# Editing a nanobody against an Fe2+/Zn2+ uptake regulation protein

The surface this nanobody covered was a short strand, with the loops and helices around it, on an Fe2+/Zn2+ uptake regulation protein from Lachnospiraceae. It offered exposed backbone, several glutamates and a hydrophobic patch. All structures and binding outcomes here were computed, and none was measured.

Target sequence: MSQEQVLKLLQDNGKRITQQRKILVDVILNGQWECCKEIYYEAAKRDLSIGMATVYRMMTTLEEIGVIERRCVFCIKENRDCIPK

Starting nanobody: QVQLQESGGGLVMTGGSLRLSCAVSGRTFSISFIAWFRQAPGKEREFVSGMSWNRDRTYSADSVKDRFTISRDKTKNTVYLQMNSLKPEDTAVYYCAADGPGRYVIIFRPESYGYWGQGTQVTVSS

The two are predicted to dock like this:
């Protein structure tokens, strides 16, 4: 599934396709992430106005529409920031 | 370690049905998501259907969602793919895949999955 297909799914689920959403989808699909903060840091390199709340909302939306799934075995706690290892 | 073994592939006529099985062994407590992928000659691996291990959620590619059903036998650690109304376009090697690196799986991306079976051939003839 490509970035374009994910954006179409977002539109089909009532989401307007903004430049920030295009950037976030591209970032999310082109990496492997431990937490939303990693996604935020990469997205902010492209658009400093993208905040953590925007990232959390996108991840929640992508999970709801079936693009991503959270792995329970790695979910020791709810983590909005990365925990140093 | 997690080990996956597919079975149930074979030759079937257009319009026919097959049921694929994926037997899961090893550290099954570490599995959170499992999926079927397929690869036709000269094409990239593509997502077919997947399911949460511990939640009651299933996902299917649009091309198969009305014909293929993924299910699980909780007592046998086995995942099934029921394939109905088969078409020649469904001809491929079918792979079972589970878990990968990171806290999120991008359901349709093979790179999100860390464990793979050897594959089972499905051939749909005219």
């Amino acid at each position: 599934m490509s970035q374009e297909q994910v954006l179409k799914l977002l539109q089909d689920n009532g989401k307007r396709i903004t430049q920030q959403r295009k950037i976030l989808v591209d970032v999310i699909l082109n990496g492997q992430w431990e937490c939303c903060k990693e996604i935020y840091y990469e997205a902010a390199k492209r658009d400093l106005s993208i905040g953590m709340a925007t990232v959390y909302r996108m991840m929640t939306t992508l999970e709801e529409i079936g693009v991503i799934e959270r792995r329970c075995v790695f979910c020791i706690k709810e983590n909005r920031d990365c925990i140093p290892k | 370690q997690v080990q996956l073994q597919e079975s149930g592939g074979g030759l079937v006529m257009t319009g026919g049905s097959l049921r694929l099985s994926c037997a899961v062994s090893g550290r099954t407590f570490s599995i959170s998501f499992i999926a079927w992928f397929r690869q036709a000659p000269g094409k990239e691996r593509e997502f077919v259907s997947g399911m949460s291990w511990n939640r009651d959620r299933t996902y299917s590619a649009d091309s198969v969602k009305d014909r293929f059903t993924i299910s699980r036998d909780k007592t046998k650690n086995t995942v099934y793919l029921q394939m109905n109304s088969l078409k020649p376009e469904d001809t491929a090697v079918y792979y079972c895949a589970a878990d990968g690196p990171g806290r999120y799986v991008i359901i349709f991306r093979p790179e999100s999955y860390g464990y793979w079976g050897q594959g089972t051939q499905v051939t749909v003839s005219s």

Numbering runs sequentially along each chain, without an antibody scheme. At the start, the binder's CDR3 lay along the target's V67 to R71, sharing backbone hydrogen bonds, while CDR2 faced the target's E63, E64 and E69. Each trial edited the working design, the best binder up to that point.

## Trial 1: I106->L/R109->I

The I106->L/R109->I variant was predicted to engage the target far less strongly than the working design did. In CDR3, I106 had rested against the target's L29, and R109 had hydrogen-bonded to that residue's backbone. Isoleucine cannot make that side-chain bond, but the variant could not be placed reliably, so the cause stayed open. Both edits were dropped.

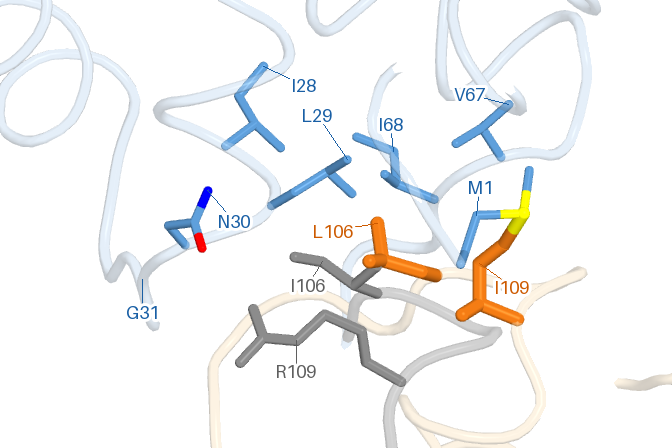
I106->L/R109->I near the target's M1, I28, L29 and V67, with old side chains gray, new ones orange and target residues blue. Only one of the repeated predictions is pictured each time, with dashes for its possible hydrogen bonds; the text goes by what most predictions agree on, which may be fewer bonds.

## Trial 2: R57->M/F108->L

The bottom line on R57->M/F108->L was poorer predicted binding. R57 in CDR2 had donated hydrogen bonds to the backbone of the target's E63 and E64, and F108 in CDR3 had covered its M1 and V67. Methionine lacks those donors and leucine offers less surface. Either might have mattered, but no dependable pose emerged, and neither edit stayed.

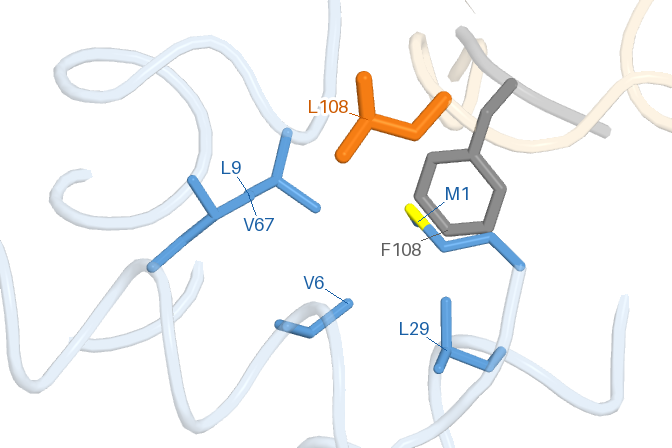
F108->L beside the target's M1, V6, L9, L29 and V67.

## Trial 3: D99->N/V105->I

With D99->N/V105->I in place, predicted binding rose, and both CDR3 edits were kept. Position 99 only grazed the target's R71, before and after. I105, one carbon larger than valine, preserved the backbone pairing and side-chain contact with the target's E69.

Elsewhere, the binder's Y104 gained the target's C35 and lost I68, while its G100 and S112 lost backbone bonds to R71. These mixed shifts did not clearly explain the gain.

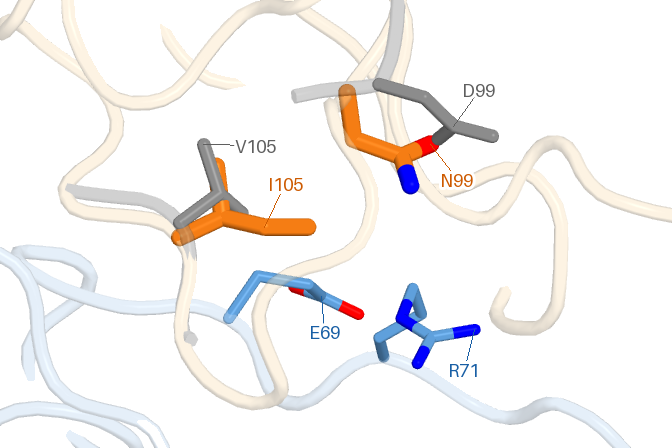
D99->N/V105->I with the target's E69 and R71.

## Trial 4: G102->K/I106->L

Compared with the working design, the binder carrying G102->K/I106->L showed a large gain in predicted affinity. G102 had offered only a backbone bond to the target's R71, whereas lysine lay across the target's Q32, W33 and E34. L106 kept isoleucine's contacts with the target's I28 and L29 and added I68. The binder's R103 and Y104 gained backbone bonds to E34 and W33, respectively, and Y104 recovered I68.

CDR3 seemed better seated, though neither edit could take sole credit. Both were carried forward. Leucine's presence here suggested that the loss in trial 1 came from R109->I or the earlier background.

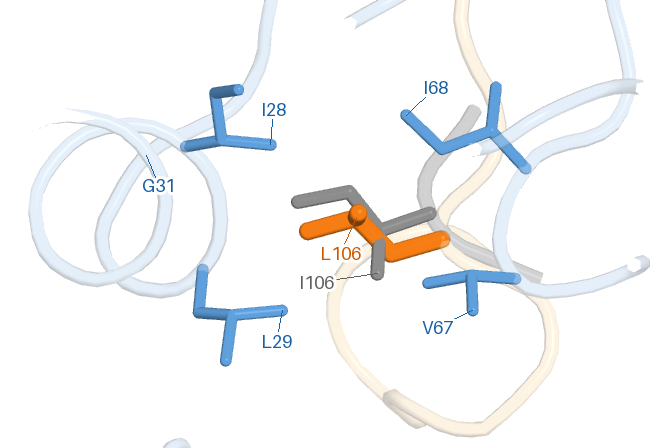
I106->L among the target's I28, L29, G31, V67 and I68.

## Trial 5: F33->L

The F33->L variant's engagement with the target likely intensified, by prediction, and the edit joined the working design. This CDR1 position touched the target's E69 with either side chain, so the contacts gave no explanation. Perhaps the smaller leucine fitted more easily beside a glutamate that several binder residues shared.

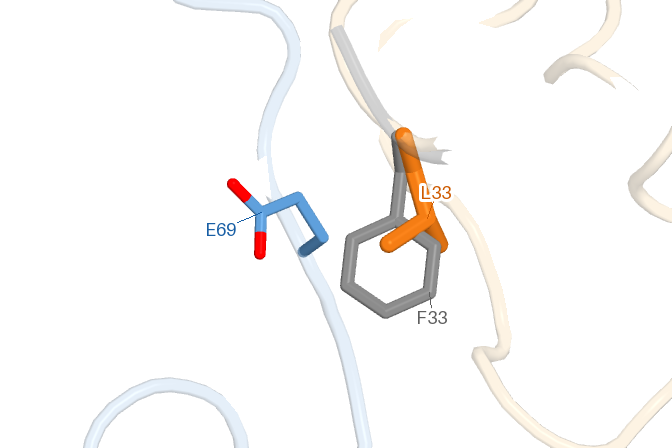
F33->L next to the target's E69.

## Trial 6: Y59->F/Y104->K

Let's talk about Y59->F/Y104->K, which was predicted to hurt binding badly. Y59 in CDR2 had touched the target's G66 and hydrogen-bonded to E69. Y104 in CDR3 had spread across the target's W33 to C36, M59, I68 and R70. The edits removed a hydroxyl from one site and swapped a broad ring for a flexible, charged chain at the other. The model found no trustworthy placement, and both tyrosines were retained.

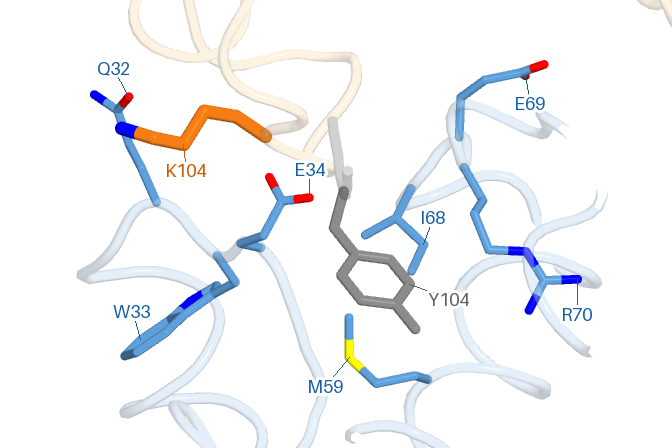
Y104->K laid onto the earlier design's pose, near the target's W33, E34, M59, I68 and R70.

## Trial 7: I107->Y/E111->R

The I107->Y/E111->R variant was modelled as engaging the target less strongly than the working design did. In CDR3, I107 had touched the target's G66 through E69 and paired with the backbone of V67. Tyrosine kept only a contact with V67 and lost the pairing. Position 111 held its backbone bond to the target's Q32 despite the charge reversal, making the bulky ring the likelier cause. The pair was discarded.

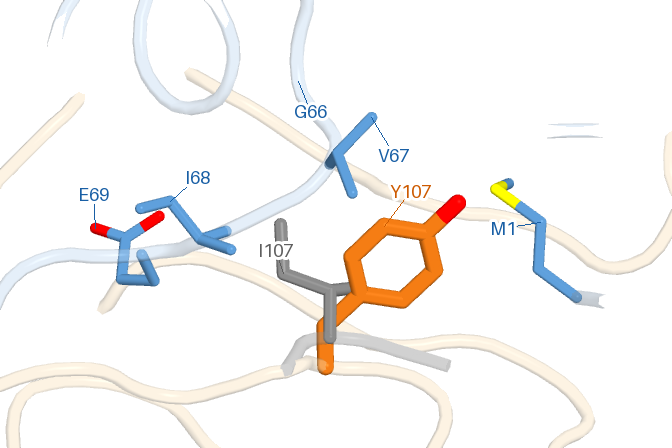
I107->Y against the target's M1 and G66 through E69.

## Trial 8: R103->E

The verdict on R103->E was much poorer predicted binding, so arginine stayed. This CDR3 residue had formed a salt bridge with the target's E34 and touched R70. Glutamate retained only the backbone pairing with R71. The binder's K102 gained a hydrogen bond to the target's Q32, but both K102 and Y104 loosened their hold on W33. A negative charge near E34 plausibly unsettled this whole stretch.

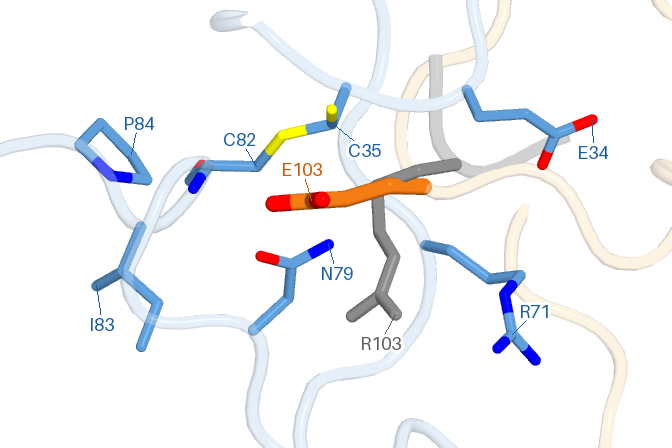
R103->E with the target's E34, C35 and R71.

## Trial 9: R109->M

With R109->M in place, predicted binding stayed about level, and the edit was not adopted. By now, position 109 merely brushed the target's M1 and L29, as arginine or methionine. The binder's S112 gained a hydrogen bond to the target's Q32, while I105 lost contact with R71. Arginine's charge appeared dispensable in this background.

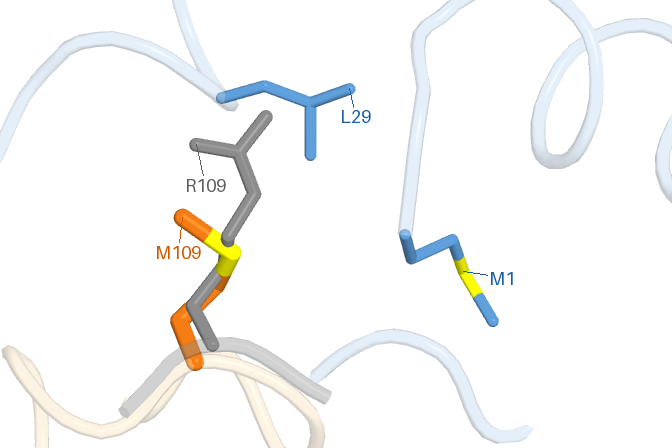
R109->M near the target's M1 and L29.

## Trial 10: Y59->A

Relative to the working design, the binder carrying Y59->A showed a loss of predicted affinity. Alanine gave up tyrosine's contact with the target's G66 and its hydrogen bond to E69. The binder's R57 traded its bond to the target's E64 backbone for one to I68 and a salt bridge with E69, apparently without making up the difference. Y59 remained.

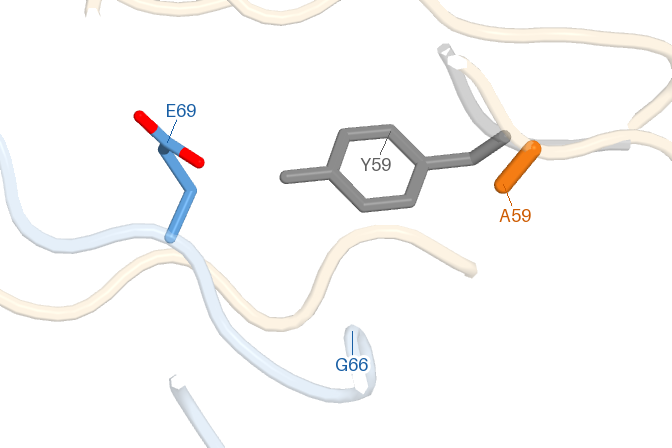
Y59->A beside the target's G66 and E69.

## Trial 11: S52->V/I107->F

For S52->V/I107->F, the modelled engagement with the target likely faded sharply. Valine in CDR2 touched the target's E69 but could not replace serine's hydrogen bond. F107 reached only the target's G66 and V67, losing the backbone pairing as tyrosine had. The binder's R55 lost its salt bridge to E63, and R57 exchanged its E64 bond for a salt bridge with E69. Both edits plausibly contributed, and neither was kept.

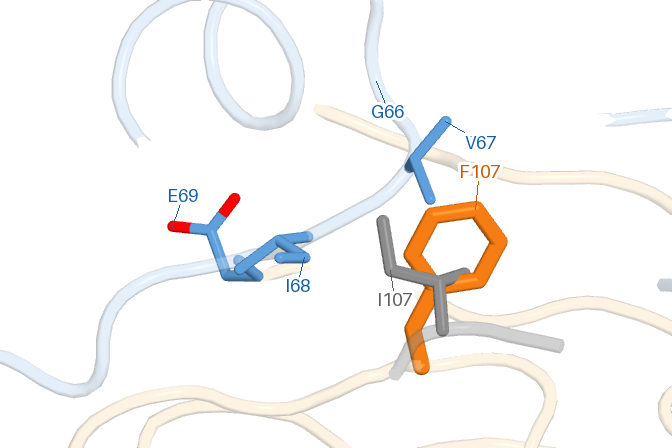
I107->F along the target's G66, V67, I68 and E69.

## Trial 12: G100->P/L106->M

Consider G100->P/L106->M, which was expected to weaken binding greatly. In CDR3, G100 had scarcely met the target's R71, while L106 had nestled against its I28, L29 and I68. Proline restricts the backbone where glycine allows freedom, and methionine is more flexible than leucine. With the variant's position uncertain, the two effects could not be separated. The working design stood.

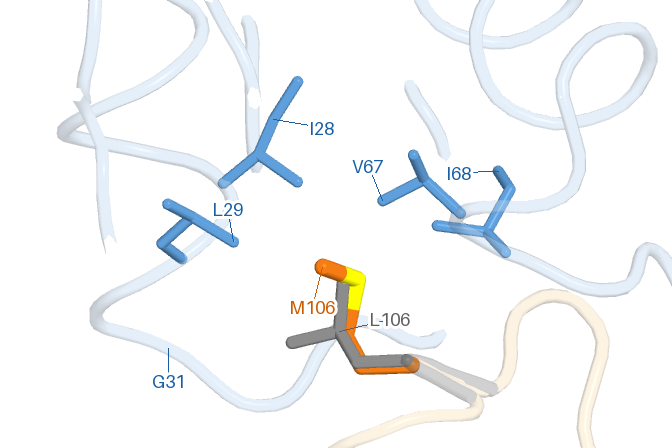
L106->M amid the target's I28, L29, G31, V67 and I68.

## Trial 13: P101->E/R103->W

The P101->E/R103->W variant was predicted to bind far less strongly than the working design did. In CDR3, E101 kept proline's backbone bond to the target's R71 and added a salt bridge. W103 reached the target's C35, C36 and M59 but forfeited the salt bridge to E34, which the binder's K102 took up.

As in trial 8, K102 lost the target's W33 and Y104 lost its backbone pairing there. That repetition suggested R103 helped organize the loop, although losing proline's rigidity might also have hurt. Both edits were rejected.

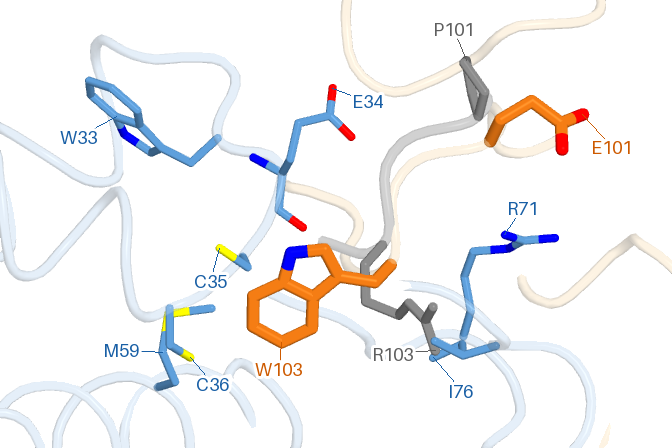
P101->E/R103->W with the target's W33, E34, C35, C36, M59 and R71.

## Trial 14: N99->T

The upshot of N99->T was much poorer predicted binding, and asparagine was retained. It had only skimmed the target's R71, and threonine made no lasting contact. Yet the binder's S32 and P101 lost contacts with R71, and K102 lost W33, although R55 gained a salt bridge with the target's E69. Position 99 may have shaped CDR3 in a way that threonine, branched close to the backbone, could not.

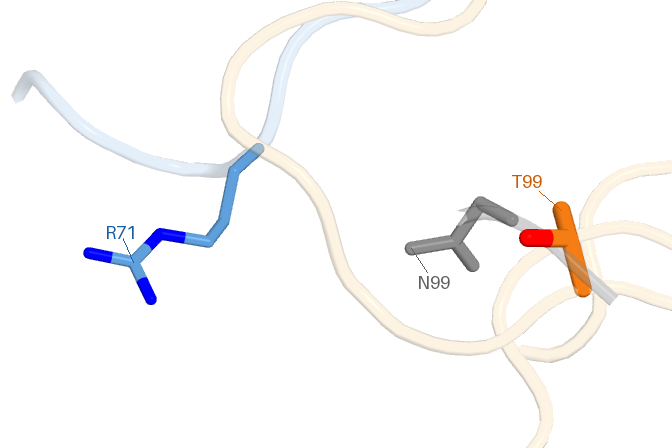
N99->T near the target's R71.

## Trial 15: N99->Y/F108->M

With N99->Y/F108->M in place, predicted binding fell steeply. A large ring replaced the small amide near the target's R71, while a flexible chain replaced the ring covering its M1 and V67. No reliable complex was obtained to show which change mattered, and neither went forward.

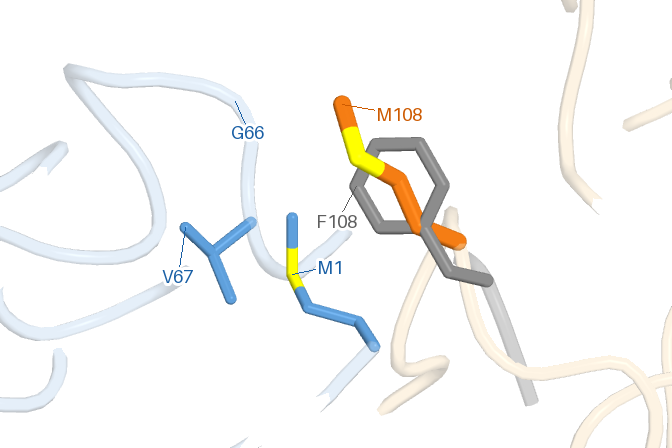
F108->M beside the target's M1, G66 and V67.

## Trial 16: N99->I

Against the working design, the binder carrying N99->I showed a large loss of predicted affinity, and it was set aside. Asparagine's faint contact with the target's R71 hardly accounted for this, and the variant's pose was unresolved. Isoleucine branches where threonine does, which fitted the idea that the loop's shape depended on a small, polar side chain without that branch.

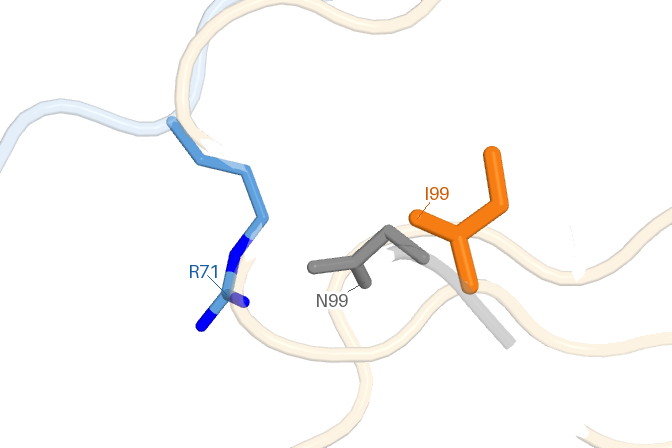
N99->I with the target's R71.

## What this target wants from a binder

The best design overall came from trial 5 and carried F33->L/D99->N/G102->K/V105->I/I106->L. It was predicted to bind far better than the start, with a confidently modelled interface.

Final nanobody: QVQLQESGGGLVMTGGSLRLSCAVSGRTFSISLIAWFRQAPGKEREFVSGMSWNRDRTYSADSVKDRFTISRDKTKNTVYLQMNSLKPEDTAVYYCAANGPKRYILIFRPESYGYWGQGTQVTVSS

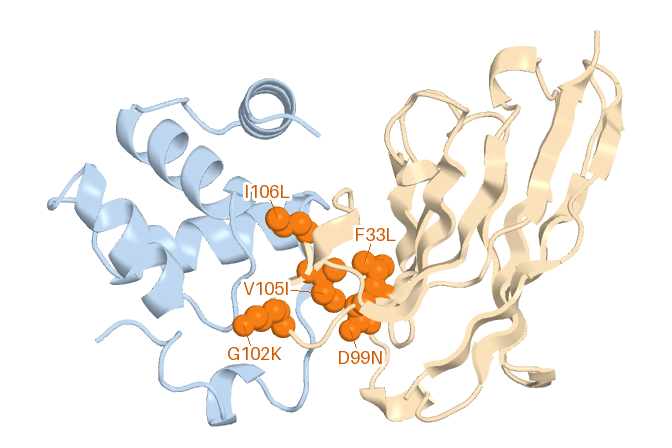
The whole final complex, with the target pale blue, the binder pale orange and side chains that differ from the start as orange spheres.

The predictions favored a CDR3 that paired its backbone with the target's W33, V67, E69 and R71. Along that loop, they favored a positive R103 facing the target's E34, a broad aromatic Y104 reaching M59, and aliphatic side chains at 105 to 107, with F108 covering the target's M1 and V67. K102, I105 and L106 arrived in paired edits, so their individual worth remained uncertain. Around the target's E69, the models preferred leucine to phenylalanine at binder position 33 and hydrogen-bonding S52 and Y59, with R55 and R57 facing the nearby acidic helix.

The predictions argued against replacing R103, shrinking Y59 or putting a ring at 107. They also disfavored bulk or branching near the backbone at position 99, which mattered greatly despite hardly meeting the target.